# Tuning a minibinder against a bacterial CbrC family protein

The target is a bacterial CbrC family protein: MATDLPIFKYHPNPLATGSIVQSPVACECCGEKTGYIYKASFYAIEEVNAICPWCIRSGKAAEMFKGSYSDDWPLQQAGLSEEIISEVTERTPGFESWQQEVWLTHCNDACAYLGDASKDDVGKLADGIGYIDDGQQWSSENYLELGKYYESKGSPALYKFQCLHCQKILFGIDAC

The starting design is a 69-residue minibinder: HKKTRKEKRQTLFYRKLERLAFENGYEDFKKYLDIENLEMSVSGLIDDFAEKFPDIDKEKAIRYLRRED

Modelled complex:
């Protein structure tokens, strides 16, 4: 398997999350068949469908196409520096979501995206391990009920993030 | 339903154009553009915006969307 994929601070395992997939398709940025292609949203005026991980990490694809992998608005509203915002939106793979993605923040930084919540992750919410960052206060009973019917890739979707400073686990909630 | 990549691109650029219109004094953006037409390309959205907001230069809108200010 690939052993030399770029390292992304805010998305440490993009193969496991599915945001990067093996593909024979040539990168539209560098022209090379690198073996891997980004598989989620890219926000540019022109449609771009094949960007390799190296052109993400370097920032070349975002610069070439004047695009981004994630919505910068939530990060701006959190008051993050332009350096952090550009790292997340221009040099980090995004992720698949039902609606427009919201990149979670904590401790004056962006959180690291870890993929869809597992059933085990959801089962631990009632025990106080992690929380859903949706502006609502969830009871332990509400978390237990959610755990009964939660399915990865279902509705609602839960996107797991971790604060890089205090290690707190946060989940974004999303539905159609 | 889950939004496609195309629909999420359209939504993001629609919201950016909404902010641009607001910055130029238009308070009721939704009267002029309807995001419910999800088959409209981003280029088509920009053309429709330019037609309905002629006081805003189309090339300025494009630079705004590309963050080239």
């Amino acid at each position: 398997m690939a052993t030399d994929l770029p390292i992304f601070k805010y998305h440490p395992n993009p193969l496991a999350t599915g945001s990067i997939v093996q593909s024979p398709v040539a990168c539209e940025c560098c022209g090379e068949k690198t073996g891997y292609i980004y598989k989620a949203s890219f926000y540019a005026i022109e449609e771009v469908n094949a960007i390799c991980p190296w052109c993400i990490r370097s920032g070349k694809a975002a610069e070439m196409f004047k695009g981004s992998y994630s919505d910068d608005w939530p990060l701006q509203q959190a008051g993050l520096s332009e350096e952090i915002i550009s790292e997340v939106t221009e040099r980090t793979p995004g992720f698949e979501s039902w609606q427009q993605e919201v990149w979670l923040t904590h401790c004056n930084d962006a959180c690291a995206y870890l993929g869809d919540a597992s059933k085990d992750d959801v089962g631990k919410l009632a025990d106080g391990i992690g929380y859903i960052d949706d502006g609502q206060q969830w009871s332990s009973e509400n978390y237990l009920e959610l755990g009964k019917y939660y399915e990865s890739k279902g509705s609602p979707a839960l996107y797991k993030f971790q604060c890089l400073h205090c290690q707190k686990i946060l989940f974004g909630i999303d539905a159609c | 339903h889950k939004k496609t990549r195309k629909e999420k691109r359209q939504t993001l650029f629609y919201r950016k154009l909404e902010r641009l219109a607001f910055e130029n004094g238009y308070e009721d953006f939704k009267k002029y553009l309807d995001i419910e037409n999800l088959e409209m390309s981003v280029s088509g959205l920009i053309d429709d915006f330019a037609e309905k907001f002629p006081d805003i230069d189309k090339e300025k809108a494009i630079r705004y969307l590309r963050r080239e200010d």

All structures and binding outcomes here are model predictions, and experiments might tell a different story.

1. The first round applies R5→I/R9→H/L12→F/F13→L to helix 1 of the starting design, our template. On the target, R5 touches A40 and S41, R9 hydrogen-bonds to the A44 and I45 backbone, and L12 and F13 share Y43. The variant ranks far lower and is dropped. It cannot be placed reliably on the target, perhaps because so much of one helix face changes at once.

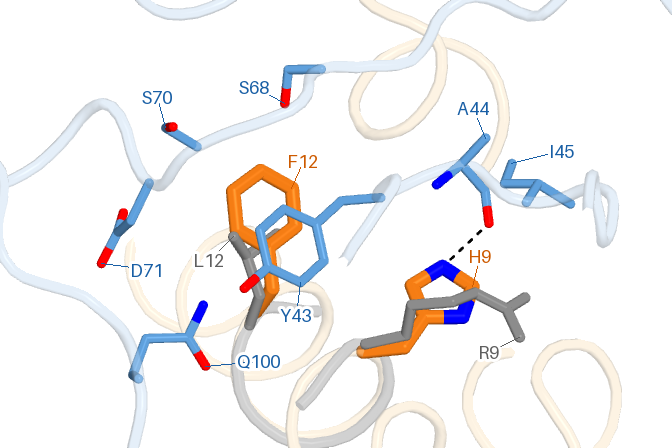
R9→H and L12→F near target Y43, A44, I45 and D71, with old side chains gray, new ones orange and target residues blue. Here and below, any dashes link polar atoms that lie close in one sampled model; some don't hold up in repeat predictions, and the text doesn't count them.

2. Next comes L12→A/F13→L/K16→N/R66→K. The binder's L12 and F13 cover target Y43 and its surroundings, K16 forms a salt bridge with target D72, and R66 in helix 3 rests on target I45 and K66. The set is predicted to be severely damaging. No trustworthy complex emerges, though shrinking hydrophobic side chains while removing a charge partner is a plausible cause.

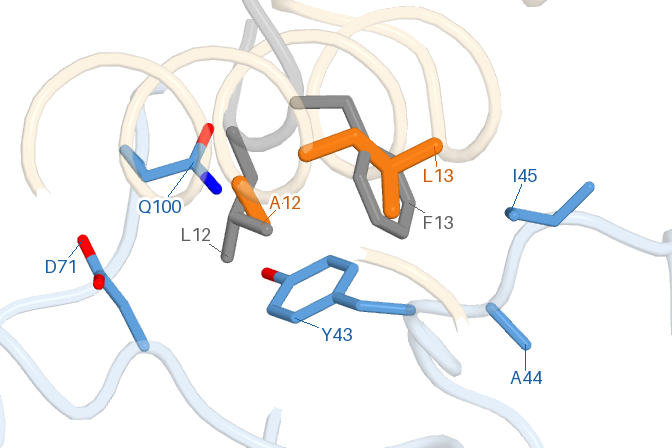
L12→A and F13→L beside target Y43, A44, I45, D71 and Q100.

3. R5→A/E68→K alters the arginine lying against target A40 and S41, plus a tail glutamate that grazes target K66. The result is expected to be a weaker binder than the template. A5 hardly reaches target S41, K68 brings positive charge near target K66, and binder L65 loses target I45. Either lost packing or repulsion could be responsible.

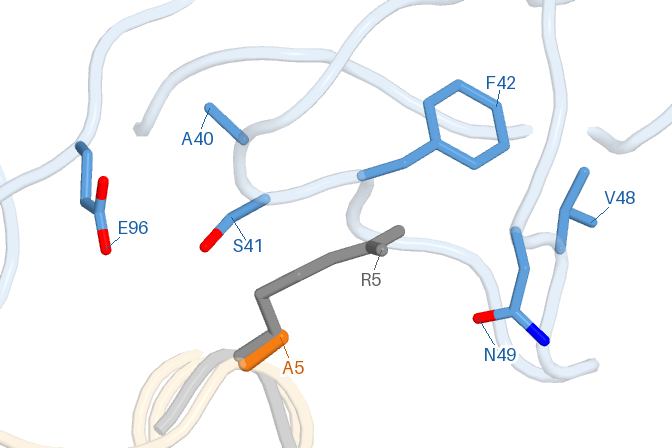
R5→A with target A40, S41 and E96.

4. This round tries R9→L/T11→S/F13→V/E68→A. R9 and F13 both engage the target loop from Y43 to I45, while T11 and E68 only brush target Q100 and K66, respectively. It ranks lower. L9 still meets target Y43 and A44 but has no side-chain donor for backbone hydrogen bonds, and V13 loses steady contact. The binder shifts, its V42 and R66 leaving target I45, which suggests the old residues help position it.

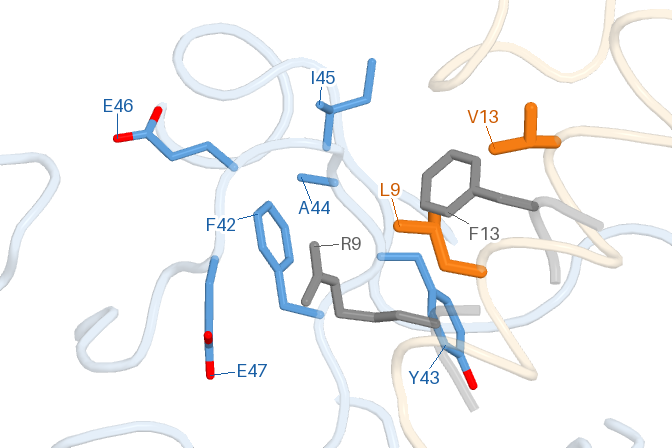
R9→L and F13→V along the target loop from F42 to E47.

5. R66→A/R67→E changes the end of helix 3 and the following loop, where R66 touches target I45 and K66 and R67 pairs with target E90. The pair is predicted to be damaging. A66 retains only target K66, and E67 finds no stable partner. Putting a negative charge near a target glutamate may cost more than simply losing the salt bridge, although the mutations are not separated.

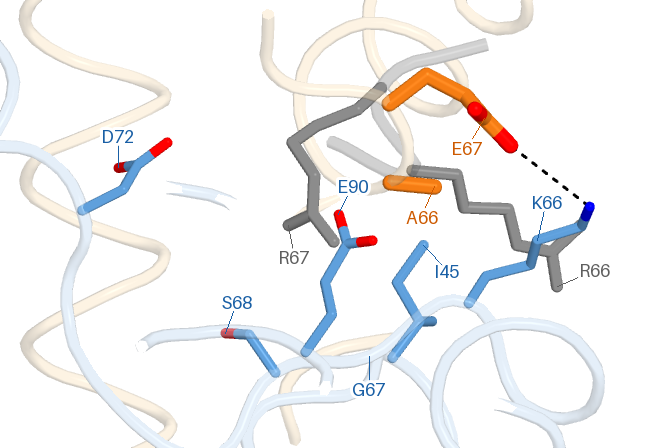
R66→A and R67→E near target I45, K66 and E90.

6. In R9→K/F13→I/R19→M/R66→N, the original R9, F13 and R66 all contact target I45, and R19 lies against target W73. The design is expected to be a much weaker binder. K9 still hydrogen-bonds to the target backbone, but I13 and M19 disengage, and binder N66 and I46 no longer meet target I45. New salt bridges from binder R15 to target D71 and D72 apparently cannot make up for the lost packing.

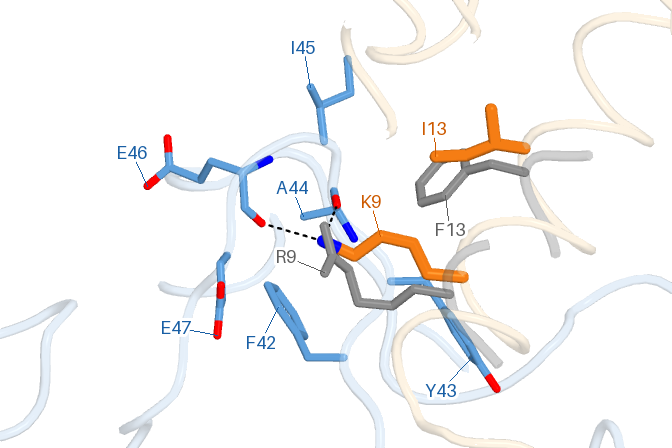
R9→K and F13→I with target Y43, A44, I45 and E46.

7. L12→F/V42→L enlarges two hydrophobic residues: L12, which touches target Y43, D71 and Q100, and V42 in helix 2, which touches target I45. This ranks lower than the template. F12 keeps target Y43 and D71 and L42 keeps target I45, but binder I46 loses that same isoleucine as other contacts rearrange. Crowding around target I45 is one possible explanation.

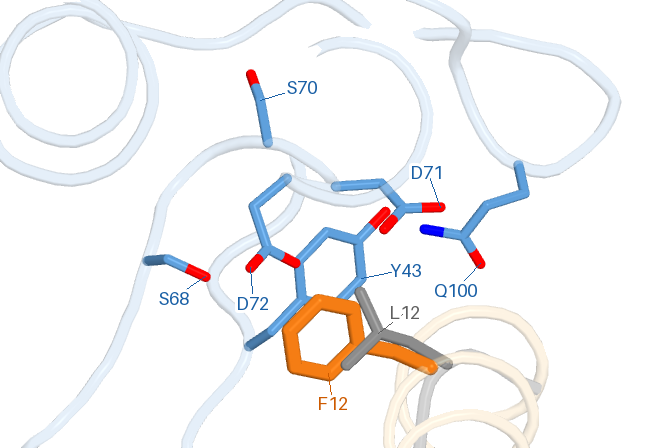
L12→F among target Y43, D71 and Q100.

8. R9→K/I46→L swaps the arginine that hydrogen-bonds to the target's A44 and I45 backbone, and a helix 2 isoleucine resting on target I45. Together they are predicted to be tolerated, with no gain, so the template stays. K9 holds on to target Y43 and the A44 backbone, while L46 makes no lasting contact. Lysine seems to preserve enough of arginine's role, and the contact from position 46 looks dispensable here.

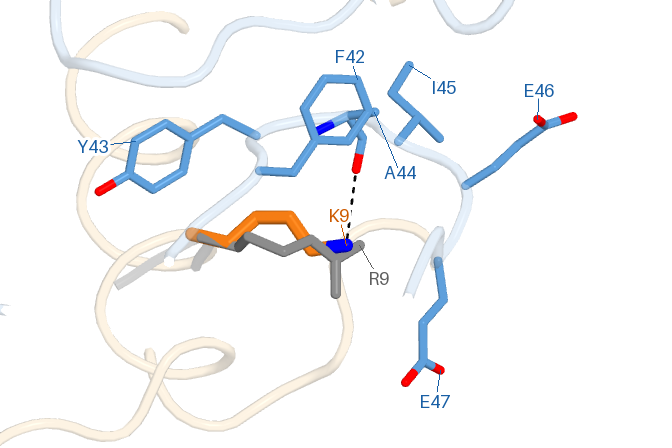
R9→K beside the target loop from F42 to E47.

9. The mutations are R5→L/K8→R/L12→F/I62→M. R5 sits on target A40 and S41, K8 bonds with target E96 and S97, L12 lies over target Y43, and I62 in helix 3 skims target I45. The variant ranks about level with the template. L5 keeps the old packing, F12 meets target Y43 and D71, and R8 hydrogen-bonds to target S41, Y43 and S97 while pairing with E101. M62 gains target I45 as binder L65 loses it, so the exchanges may balance.

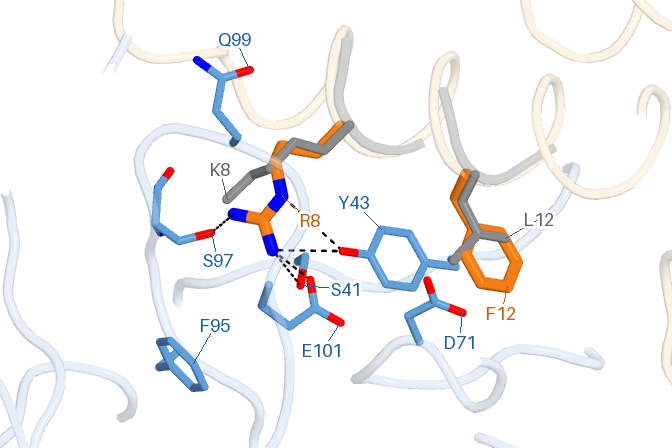
K8→R and L12→F with target S41, Y43, D71, S97 and E101.

10. R5→Q/R9→K replaces the arginines facing target A40 and S41 and the target's Y43 to E47 stretch. The design is expected to bind about as well as the template. Q5 preserves the packing and adds a hydrogen bond to the target K39 backbone, while K9 bonds to the backbone of target A44 and E46. Exposed backbone carbonyls can accept many donors, which probably explains the flexibility.

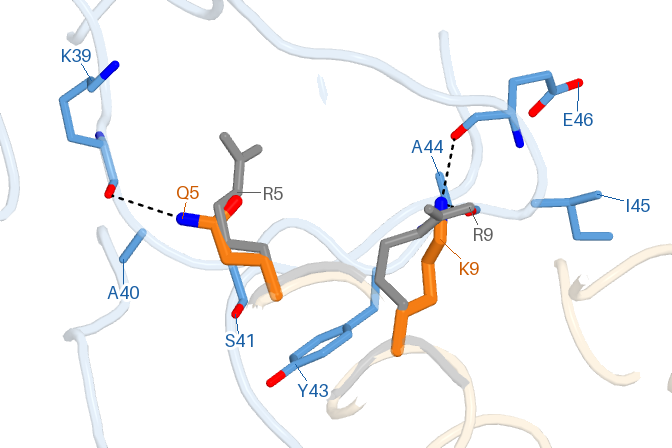
R5→Q and R9→K near target K39, A40, S41, A44 and E46.

11. R5→K/F22→K/D55→Q/R67→G spans the binder. R5 touches target A40 and S41, F22 and D55 have no regular target partners, and R67 forms the salt bridge with target E90. The combination is predicted to be tolerated but brings no improvement. K5 keeps its packing and reaches the target K39 backbone, while G67 gives up the salt bridge. Either that bridge matters little or the other changes offset its loss.

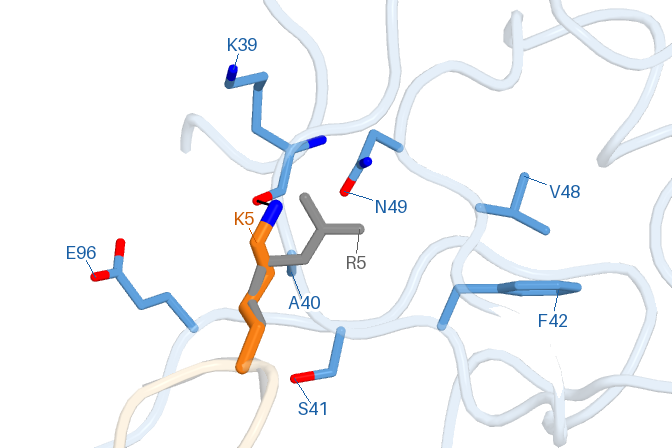
R5→K with target K39, A40 and S41.

12. R5→H/R19→M changes both ends of helix 1's contact face, where R5 meets target A40 and S41 and R19 meets target W73. It ranks about the same, leaving the starting design as template. H5 adds a hydrogen bond to target E96, M19 stays on target W73, and binder R15 picks up target D71 and W73. Neither mutated position appears to need arginine specifically.

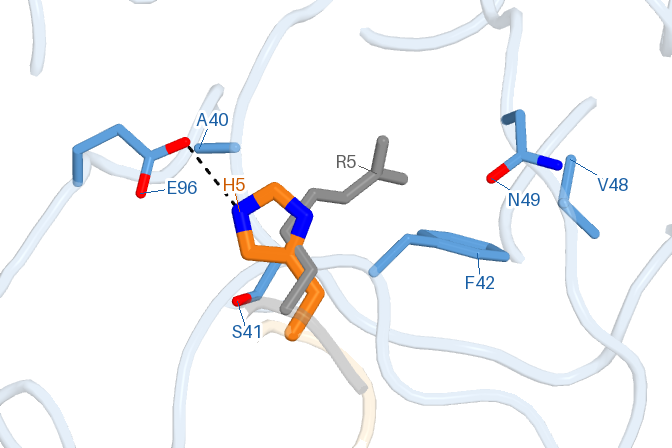
R5→H beside target A40, S41 and E96.

13. K16→Y/V42→P replaces the lysine paired with target D72 and the valine touching target I45. A far weaker binder is expected. There is no dependable bound structure to inspect. Tyrosine cannot form the salt bridge, and proline may distort helix 2 by restricting its backbone, so either could contribute.

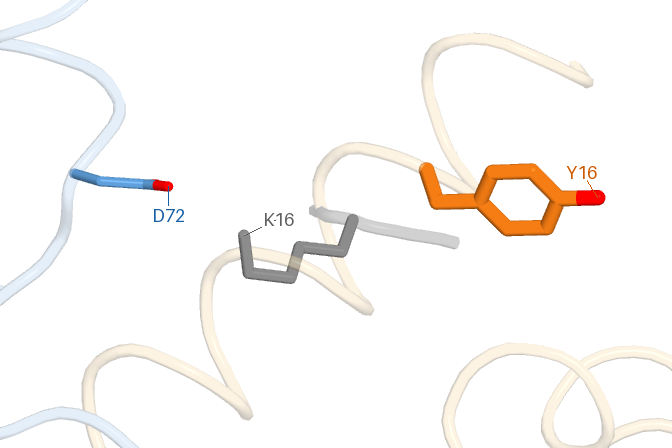
K16→Y near target D72, with the variant laid onto the template's pose.

14. This round combines K3→R/R5→K/L12→F/R66→N. K3, in the opening loop, pairs backbone to backbone with target W98 and touches Q99. On the target, R5 contacts A40 and S41, L12 contacts Y43, D71 and Q100, and R66 contacts I45 and K66. The set is predicted to be advantageous, and all four mutations enter the template. R3 adds a hydrogen bond to target Q99, K5 bonds to the target K39 backbone, and F12 keeps leucine's partners. These may outweigh N66 losing target I45 and binder K16 losing its salt bridge, but no single mutation can be credited.

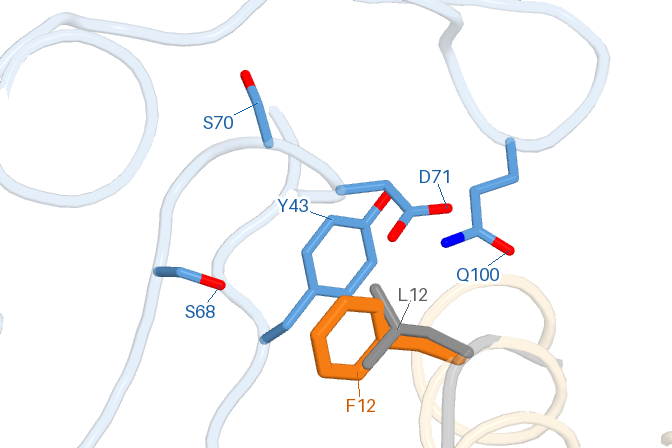
L12→F with target Y43, S70, D71 and Q100.

15. On the new template, T11→V/I35→L changes a helix 1 threonine that lightly brushes target Q100 and a loop isoleucine with no consistent target contact. The ranking hardly moves, and neither mutation is kept. V11 is just as marginal at the interface and L35 remains out of contact, so the target probably sees much the same surface.

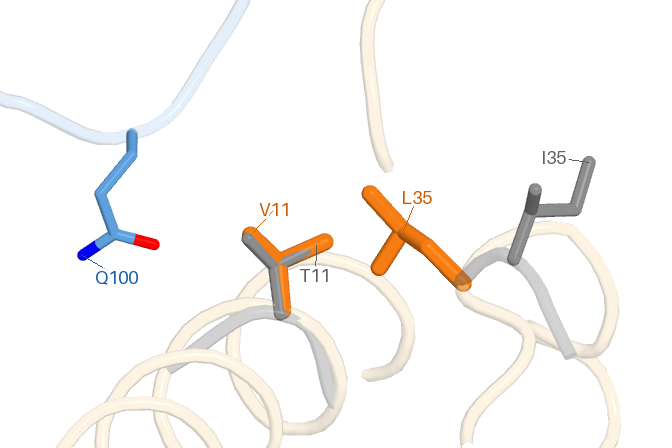
T11→V and I35→L, with target Q100.

16. Q10→V/T11→V places adjacent valines in helix 1. Q10 has no steady partner on the target, and T11 only grazes target Q100. This design is expected to be a stronger binder and becomes the template. Neither valine gains a contact, so the interface does not explain the result. Comparison with round 15 points toward Q10→V, alone or together with V11, possibly through an effect on the binder itself.

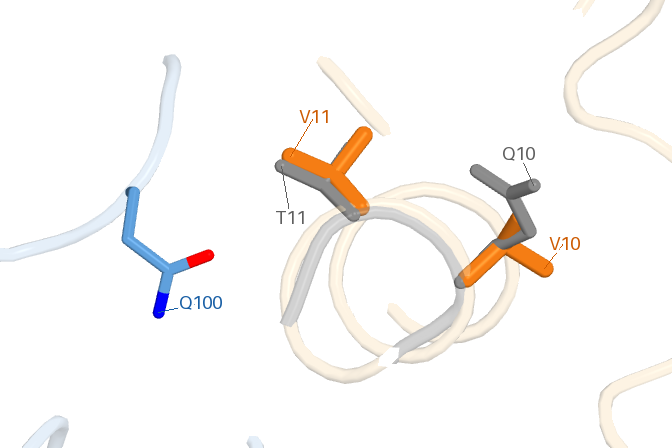
Q10→V and T11→V, with target Q100.

17. Next is K2→M/K8→N/F12→H/L65→F. In the current template, K2 pairs with target E96 and touches W98, K8 hydrogen-bonds to target S97 and touches Q99, F12 covers target Y43 and D71, and L65 meets target I45. The variant ranks lower and is set aside. M2 loses the salt bridge and N8 keeps only the bond to the target S97 backbone. H12 gains a hydrogen bond to target Q100 and F65 stays on target I45, so a looser hold on the target's E96 to Q99 stretch is a reasonable suspect.

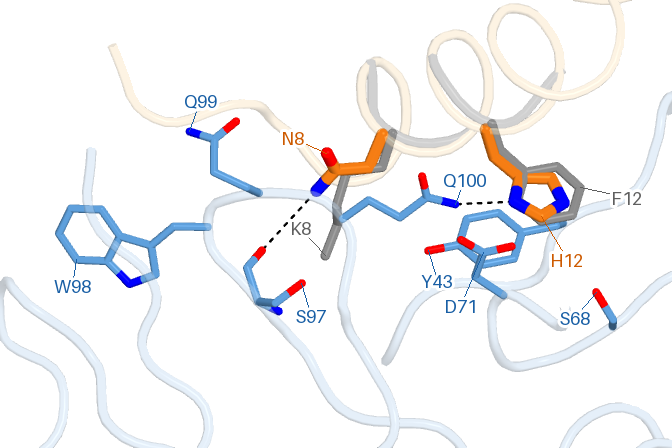
K8→N and F12→H near target Y43, D71, S97 and Q100.

18. K2→V/R3→G/K8→Q/F13→V replaces the basic residues lining target E96 to Q99, along with the phenylalanine on target Y43, A44 and I45. It is predicted to be highly damaging, and the template stands. No convincing bound arrangement is found, plausibly because contacts with both target loops are disturbed together.

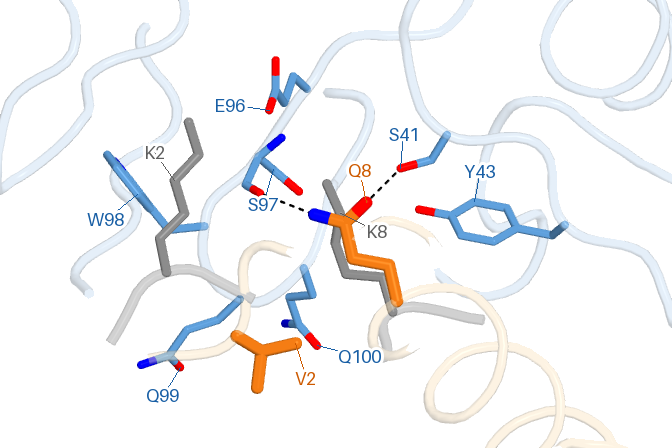
K2→V and K8→Q with target E96, S97, W98 and Q99.

The best design overall comes from round 16. It carries K3→R/R5→K/Q10→V/T11→V/L12→F/R66→N and is expected to be a stronger binder than the starting design, with a confidently predicted interface.

Its sequence is: HKRTKKEKRVVFFYRKLERLAFENGYEDFKKYLDIENLEMSVSGLIDDFAEKFPDIDKEKAIRYLNRED

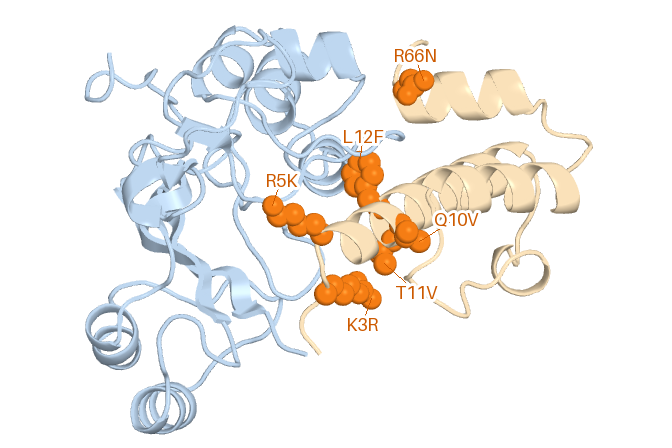
The whole final complex, with the target pale blue, the binder pale orange and side chains that differ from the start as orange spheres.

The predictions favor a binder whose first helix and opening loop hold two target loops together. Against target Y43 to I45, they favor phenylalanine at binder position 13, leucine or phenylalanine at 12, and arginine or lysine at 9 to reach the backbone. Against target E96 to Q99, they favor long basic side chains at 2, 3 and 8, with position 3 pairing its backbone with target W98. Position 5 accepts varied side chains large enough to reach target A40, and lysine or glutamine there adds a bond to the target K39 backbone.

Around this core, binder V42, I46 and L65 give target I45 a hydrophobic surround, while K16, R19 and R67 meet target D72, W73 and E90. Valines at 10 and 11 are favored together for reasons the contacts do not reveal. The main thing to avoid is replacing F13, since every variant that does so ranks lower, although always alongside other mutations. With the same caveat, the predictions disfavor alanine at 5 or 12, an uncharged residue at 8 or 16, proline or leucine at 42, and tail charges that match those of target E90 or K66 nearby.